# Reading minibinder mutations against an MXAN-0049 immunity protein

The target is the Immunity MXAN-0049 protein domain-containing protein from Cystobacterineae.

Target sequence: MRFFLLDVLGNVNDRSRCVIHDFVKGIEMSAWKVGAGKRVGAEYPQDAKIYMSKESPGIKLADQLSTVRNMLIVSSKFRALIEKHATNDIEYLPFTLYDHRKRVYSQDYSIINPIGTFDCLDFKASSIVWEDEAKQSGRIVSLQKRVLDRKKLENAPQLFRIDQAPDSYVVRLELAKEISALKLSNVFWSELDINDKARLP

Starting binder: MKTKEELKKEFKEKLELFSKLPEKEYQEALKKFREHYKIKLGEDMDKVFESMSYKDLDDGVDFLNRIIDRYGEYQAFKLRRAA

Structure prediction before any mutation:
Amino acid sequence: MRFFLLDVLGNVNDRSRCVIHDFVKGIEMSAWKVGAGKRVGAEYPQDAKIYMSKESPGIKLADQLSTVRNMLIVSSKFRALIEKHATNDIEYLPFTLYDHRKRVYSQDYSIINPIGTFDCLDFKASSIVWEDEAKQSGRIVSLQKRVLDRKKLENAPQLFRIDQAPDSYVVRLELAKEISALKLSNVFWSELDINDKARLP
Amino acid sequence: MKTKEELKKEFKEKLELFSKLPEKEYQEALKKFREHYKIKLGEDMDKVFESMSYKDLDDGVDFLNRIIDRYGEYQAFKLRRAA
Repeated sequence: MRFFLLDVLGNVNDRSRCVIHDFVKGIEMSAWKVGAGKRVGAEYPQDAKIYMSKESPGIKLADQLSTVRNMLIVSSKFRALIEKHATNDIEYLPFTLYDHRKRVYSQDYSIINPIGTFDCLDFKASSIVWEDEAKQSGRIVSLQKRVLDRKKLENAPQLFRIDQAPDSYVVRLELAKEISALKLSNVFWSELDINDKARLP
Repeated sequence: MKTKEELKKEFKEKLELFSKLPEKEYQEALKKFREHYKIKLGEDMDKVFESMSYKDLDDGVDFLNRIIDRYGEYQAFKLRRAA
């Protein structure tokens, strides 16, 4: 079993690329829900709009859009792979992308919001700074090294967020293989370490 | 589960941190946050909290935590682009 942490920034050195800075217009106060694995639900407008930022003038699109907001934003082709493999609750939040001149630029994109989290982190093997250091509890302030617990991974979904680190997007090997086979653009990841106690005494 | 008093303390502390983030998009988000919770600049937060339910506080603290974490991601973006 192998797992990969998606990189939502992507290749931002290519200044020609579109980089999303803003959330859906009119519901900026609901943006936290996407970062926490909470359902946006009925608050999400039927005509959701995201505008390109002047800070990133590039307009080149990709199958995953780079963003500074810890959102997974994907083309319809990438969304179709997610839908095909998903076994967990995922909220799909389509929007119309508007360019720097406030004109419709694309309707091909959705924010992917996996609902909830999956408890898979090896707290002993991971390098974690907790909000409450005395109790080793609360939210994680710093996660310097992510190590997964093999015993917790048997029933892991194909796309999920790590419990205690809900701003993460993890893909399982089977989905990662199909992403690679279709050569989806601007999709980058790092493989997550798994604590394999079978190799320890 | 945090108490209502713990949430009020965290809300105040995180709002102060949020208010210090210098970039325009964070200051624009701060303005909308203040409008949503009806927080005037310099207002006594104990007075603001009188009209807030436990859910209002909990949601507000969740928002503040997410925005502060995102500031770190925004700094990482700027650093990666400078490389």

All structures and outcomes here are computed predictions, untested by experiment.

## 1. Position 77

What happens on mutating the binder's phenylalanine 77 to tyrosine? The original ring, on helix 4, rests against target Leu9, Val12, His21 and Val68.

Prediction: The modelled interface deteriorates sharply, and the binder cannot be placed reliably. This largely nonpolar patch probably has trouble accommodating a hydroxyl. The starting design remains the incumbent, the best so far.

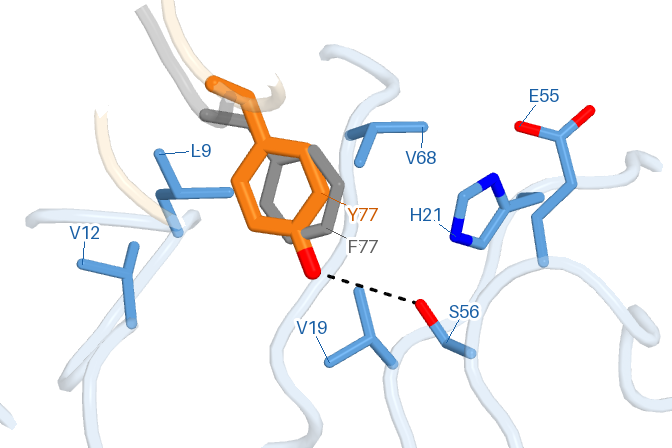
Phenylalanine 77 (gray) to tyrosine (orange), with target residues including Leu9, Val12 and Val68 in blue. Throughout, dashed lines are the polar contacts of just the one model drawn; a bond that most other predictions lack is treated as absent in the text.

## 2. Positions 32 and 81

How about lysine 32 to asparagine with arginine 81 to tyrosine? Lys32, on helix 2, grazes target Glu28 and Met29. Arg81, on helix 4, contacts target Val12 and Arg15 and hydrogen-bonds to Ser56 and the Val12 backbone.

Prediction: Predicted binding is far weaker, with no dependable binding geometry, so the incumbent stays. Losing the arginine's hydrogen bonds may be responsible, though this variant cannot separate the mutations.

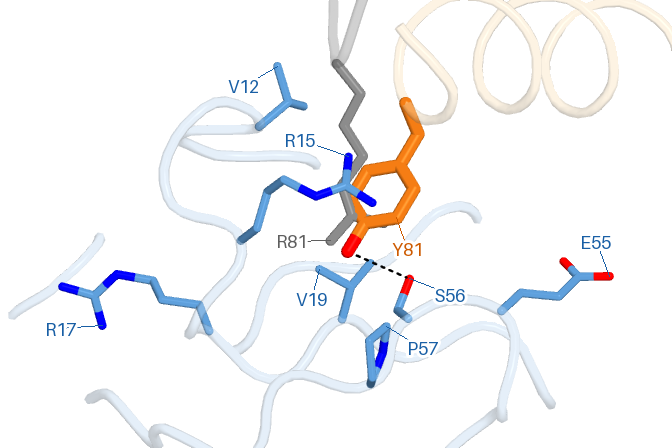
Arginine 81 to tyrosine, beside target Val12, Arg15 and Ser56.

## 3. Positions 66 and 73

What follows from arginine 66 to tyrosine plus glutamate 73 to arginine, both on helix 4? Arg66 lies against target Trp32 and Gly35, while Glu73 touches target Asn70 near the like-charged Asp167.

Prediction: The modelled interface improves greatly, and this variant becomes the incumbent. Tyr66 covers target Ala31, Trp32 and Gly35 and hydrogen-bonds to Arg69. Arg73 contacts target Val68, Arg69 and Asn70 and pairs with Asp167. An aromatic ring may suit the surface around Trp32, but this comparison credits neither mutation alone.

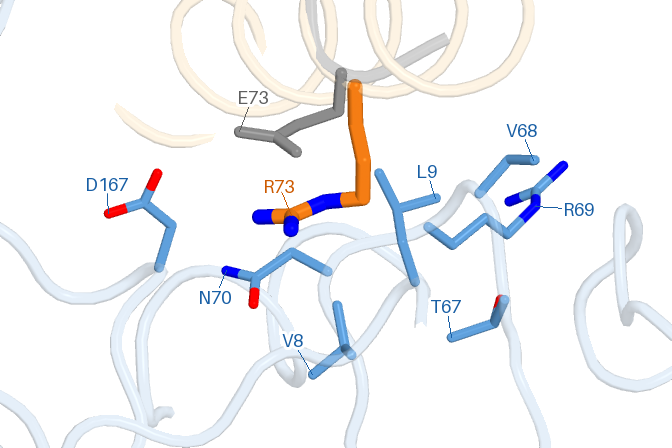
Glutamate 73 to arginine, with target Val68, Arg69, Asn70 and Asp167.

## 4. Positions 62 and 70

What of aspartate 62 to serine and arginine 70 to threonine, on the same helix? Asp62 touches target Trp32 and Ala36 and forms a salt bridge with Lys38. Arg70 presses against target Arg69.

Prediction: The pair is predicted to be beneficial and is carried forward. Ser62 retains only Trp32, and Thr70 still touches Arg69. Relief of repulsion between the arginines plausibly outweighs the lost salt bridging to Lys38, although neither mutation is tested alone.

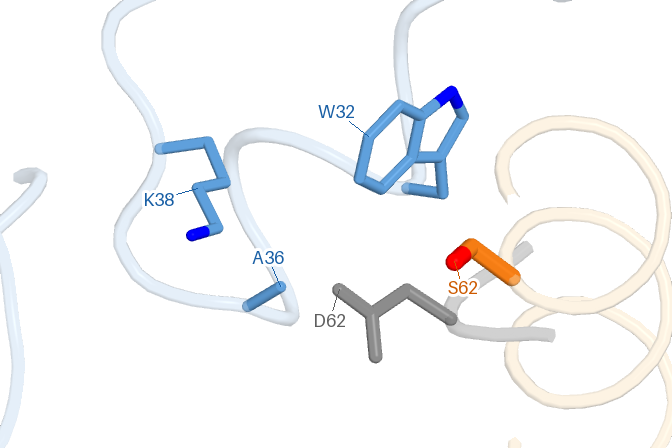
Aspartate 62 to serine, near target Trp32, Ala36 and Lys38.

## 5. Positions 63 and 70

Where do phenylalanine 63 to tyrosine and threonine 70 to leucine lead? Phe63, on helix 4, meets target Met29 and Trp32, and Thr70 meets target Arg69.

Prediction: Modelled binding hardly changes, and the incumbent stands. Tyr63 keeps both partners and Leu70 adds target Val68, while binder residues 66 and 73 shed some contacts. The gains and losses may cancel.

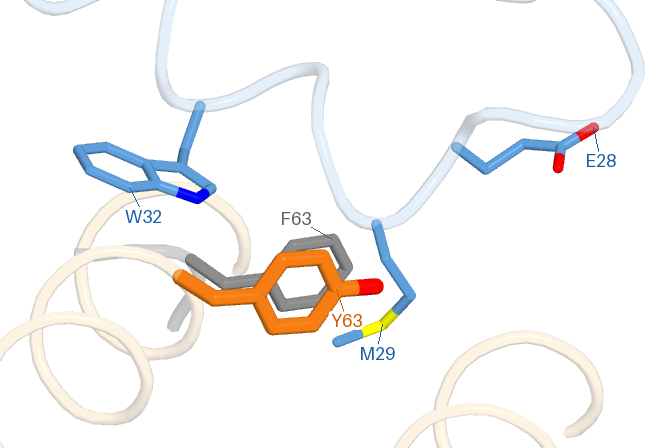
Phenylalanine 63 to tyrosine, beside target Met29 and Trp32.

## 6. Position 32

What does lysine 32 to asparagine do alone? In the incumbent, the lysine forms a salt bridge with target Glu28.

Prediction: The mutation is predicted to be neutral and is not kept. Asn32 has no lasting target contact, so the bridge looks dispensable. By inference, the damage in variant 2 comes mainly from replacing Arg81.

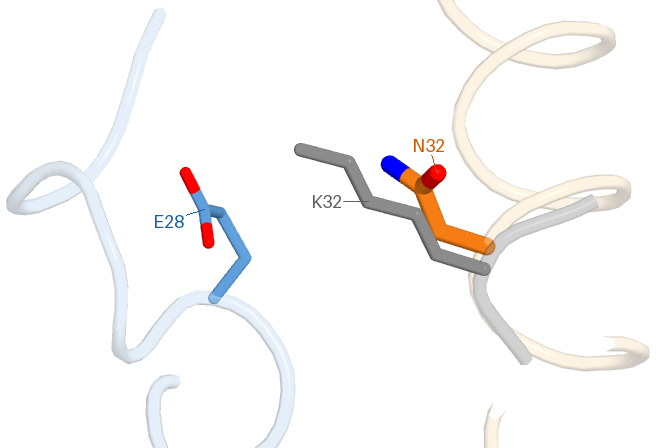
Lysine 32 to asparagine, with target Glu28.

## 7. Position 80

How does arginine 80 to methionine fare? This helix 4 arginine pairs with target Asp7, touches Leu9 and Val12, and hydrogen-bonds to the Gly10 backbone.

Prediction: The change is predicted to be tolerated, without displacing the incumbent. Met80 keeps only Val12, and binder Phe77 picks up Leu9. Perhaps the polar contacts offer little over contact with water.

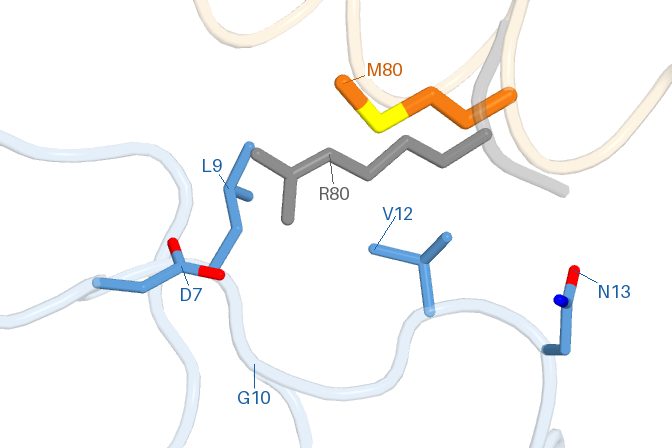
Arginine 80 to methionine, near target Asp7, Gly10 and Val12.

## 8. Position 70

What would you expect from threonine 70 to tyrosine? The threonine sits against target Arg69.

Prediction: Predicted binding is weaker, so threonine stays. Tyr70 still touches Arg69, but binder Tyr66 loses target Gly35, and binder Tyr74 loses target His21 and Val68. Since leucine is tolerated here, the larger, rigid ring may be crowding its neighbours.

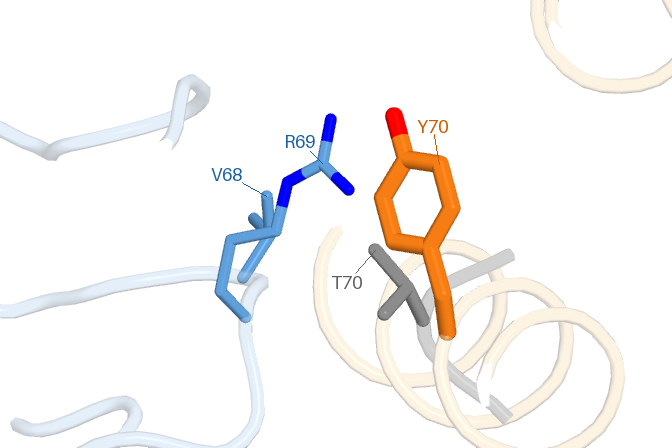
Threonine 70 to tyrosine, beside target Val68 and Arg69.

## 9. Position 63

And phenylalanine 63 to aspartate? The ring lies across target Met29 and Trp32.

Prediction: This mutation is predicted to be deleterious and is dropped. Asp63 reaches Trp32 but no longer Met29, and some packing farther along helix 4 disappears. A short, charged side chain probably cannot cover this nonpolar surface as phenylalanine or tyrosine does.

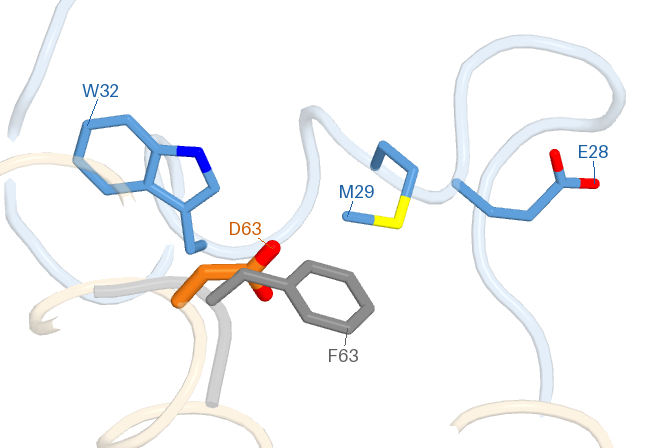
Phenylalanine 63 to aspartate, with target Met29 and Trp32.

## 10. Position 25

Does glutamate 25 to asparagine matter? The glutamate, on helix 2, sits near another negative charge, target Glu55.

Prediction: The modelled interface is about as good as before, and the incumbent remains. Asn25 makes no persistent target contact, and any repulsion removed appears minor.

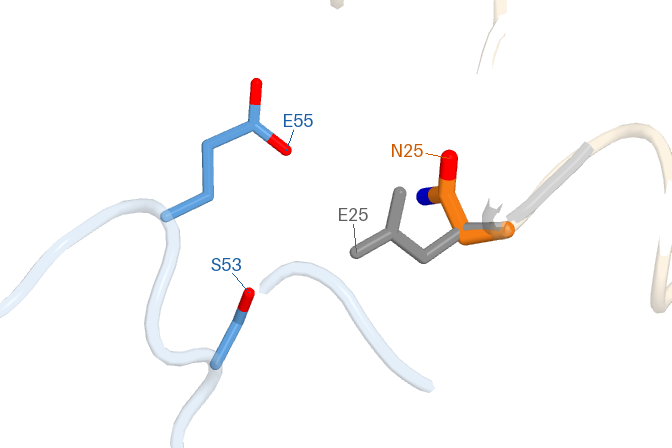
Glutamate 25 to asparagine, near target Ser53 and Glu55.

## 11. Positions 66 and 73

What comes of tyrosine 66 to arginine with arginine 73 to glutamate, restoring both starting residues? Tyr66 covers target Ala31, Trp32 and Gly35. Arg73 touches target Leu9, Val68, Arg69 and Asn70 and pairs with Asp167.

Prediction: The modelled interface deteriorates, so the incumbent holds. Arg66 contacts Trp32 and Gly35 and hydrogen-bonds to the Ala31 and Arg69 backbones. Glu73 touches Asn70 and approaches the like-charged target Asp7. Lost aromatic packing is one possible cause, but two things change at once.

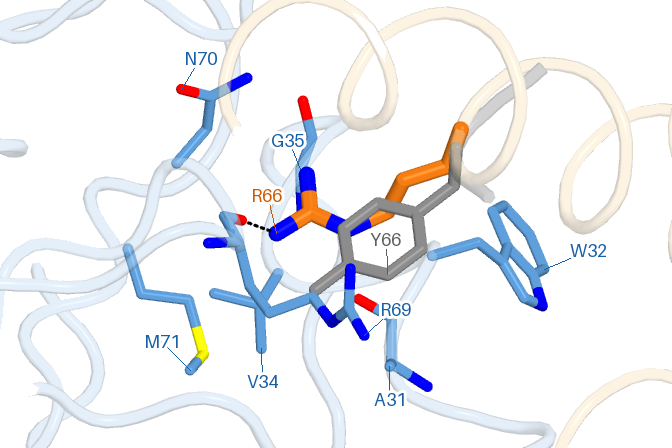
Tyrosine 66 to arginine, among target Ala31, Trp32, Gly35 and Arg69.

## 12. Position 74

What is the effect of tyrosine 74 to phenylalanine? This helix 4 tyrosine leans on target His21 and Val68 and hydrogen-bonds to Glu55.

Prediction: Computed binding is essentially unchanged, and tyrosine stays. Phe74 touches all three residues without the hydrogen bond, suggesting that the hydroxyl contributes little.

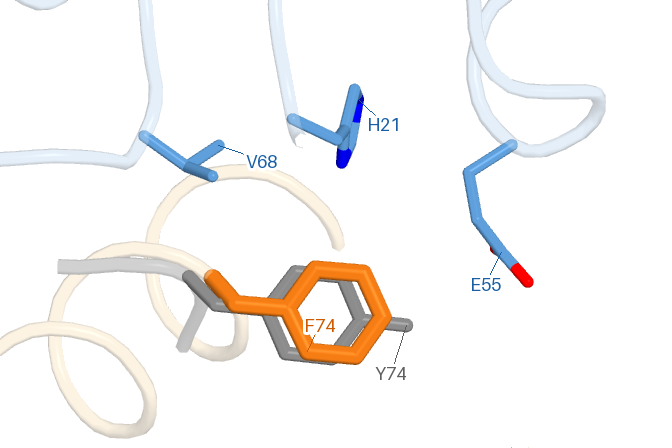
Tyrosine 74 to phenylalanine, beside target His21, Glu55 and Val68.

## 13. Positions 69 and 77

How do aspartate 69 to glutamate and phenylalanine 77 to leucine play out on helix 4? Binder Asp69 forms a salt bridge with target Arg139, while Phe77 contacts target Val12, Val19, His21 and Val68.

Prediction: Together they are predicted to be neutral, and neither is kept. Glu69 loses the bridge and only brushes target Asn70. Leu77 holds Val12 and Val68, so nonpolar character may matter more there than a ring.

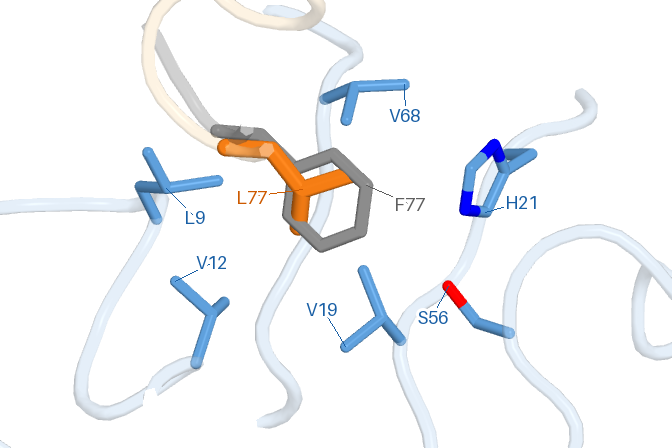
Phenylalanine 77 to leucine, among target Val12, Val19, His21 and Val68.

## 14. Position 74

What about tyrosine 74 to histidine? The tyrosine's partners are again target His21, Glu55 and Val68.

Prediction: Histidine is predicted to be tolerated, leaving the incumbent in place. It touches all three and hydrogen-bonds to Glu55. This site seems to accept several kinds of ring.

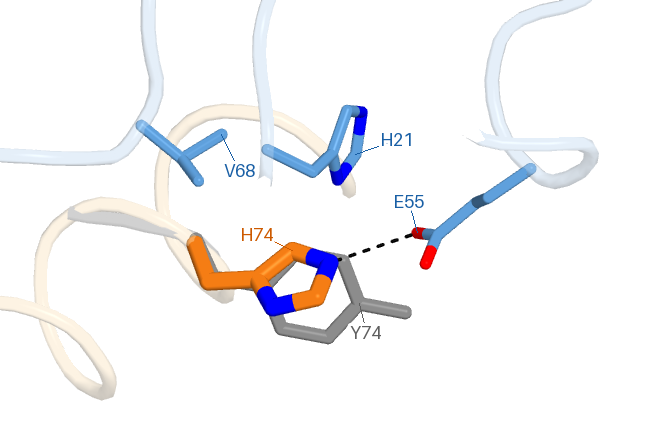
Tyrosine 74 to histidine, with target His21, Glu55 and Val68.

## 15. Position 73

What does arginine 73 to glutamate do alone? The arginine spans target Leu9, Val68, Arg69 and Asn70 and forms a salt bridge with Asp167.

Prediction: Predicted binding is stronger, giving a new incumbent. Glu73 touches just Leu9 and Val68, which does not explain the gain. New helix 2 contacts may: binder Glu25 bonds with target His21 and Arg69, and binder Tyr26 also hydrogen-bonds to that arginine. This variant differs from variant 11 only at position 66, so Tyr66 is the likely source of the gain in variant 3.

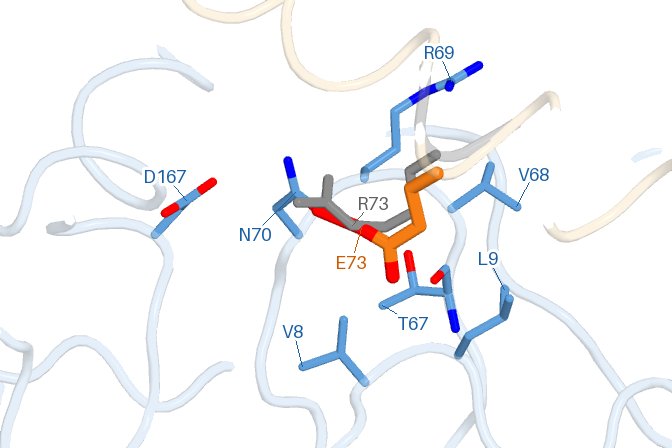
Arginine 73 to glutamate, near target Leu9, Val68 and Asp167.

## What the target wants

Variant 15 is the best overall, with a confidently modelled interface far better than the start's. It carries aspartate 62 to serine, arginine 66 to tyrosine and arginine 70 to threonine.

Final binder: MKTKEELKKEFKEKLELFSKLPEKEYQEALKKFREHYKIKLGEDMDKVFESMSYKDLDDGVSFLNYIIDTYGEYQAFKLRRAA

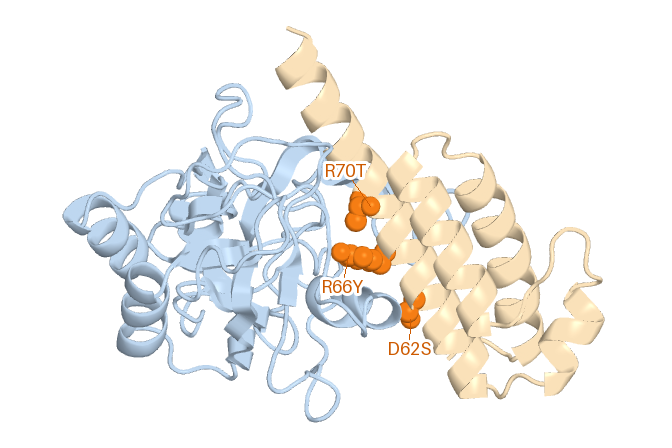
The final complex, with target pale blue, binder pale orange and side chains differing from the start as orange spheres.

The predictions favor a binder whose helix 4 covers two largely nonpolar patches. Around target Met29 and Trp32, they prefer an aromatic ring at binder position 63 and tyrosine at 66. Around target Val12 and Val68, they accept phenylalanine or leucine at 77 and any of the tested rings at 74, and appear to depend on arginine at 81. Serine 62 and threonine 70, both small and uncharged, are favored as a pair, and glutamate outranks arginine at 73.

The models disfavor aspartate at 63 and tyrosine at 70, 77 and probably 81. Salt bridges from binder positions 32, 69, 73 and 80 can be lost without a net predicted cost, so well-fitting packing appears a better guide here than charge pairing.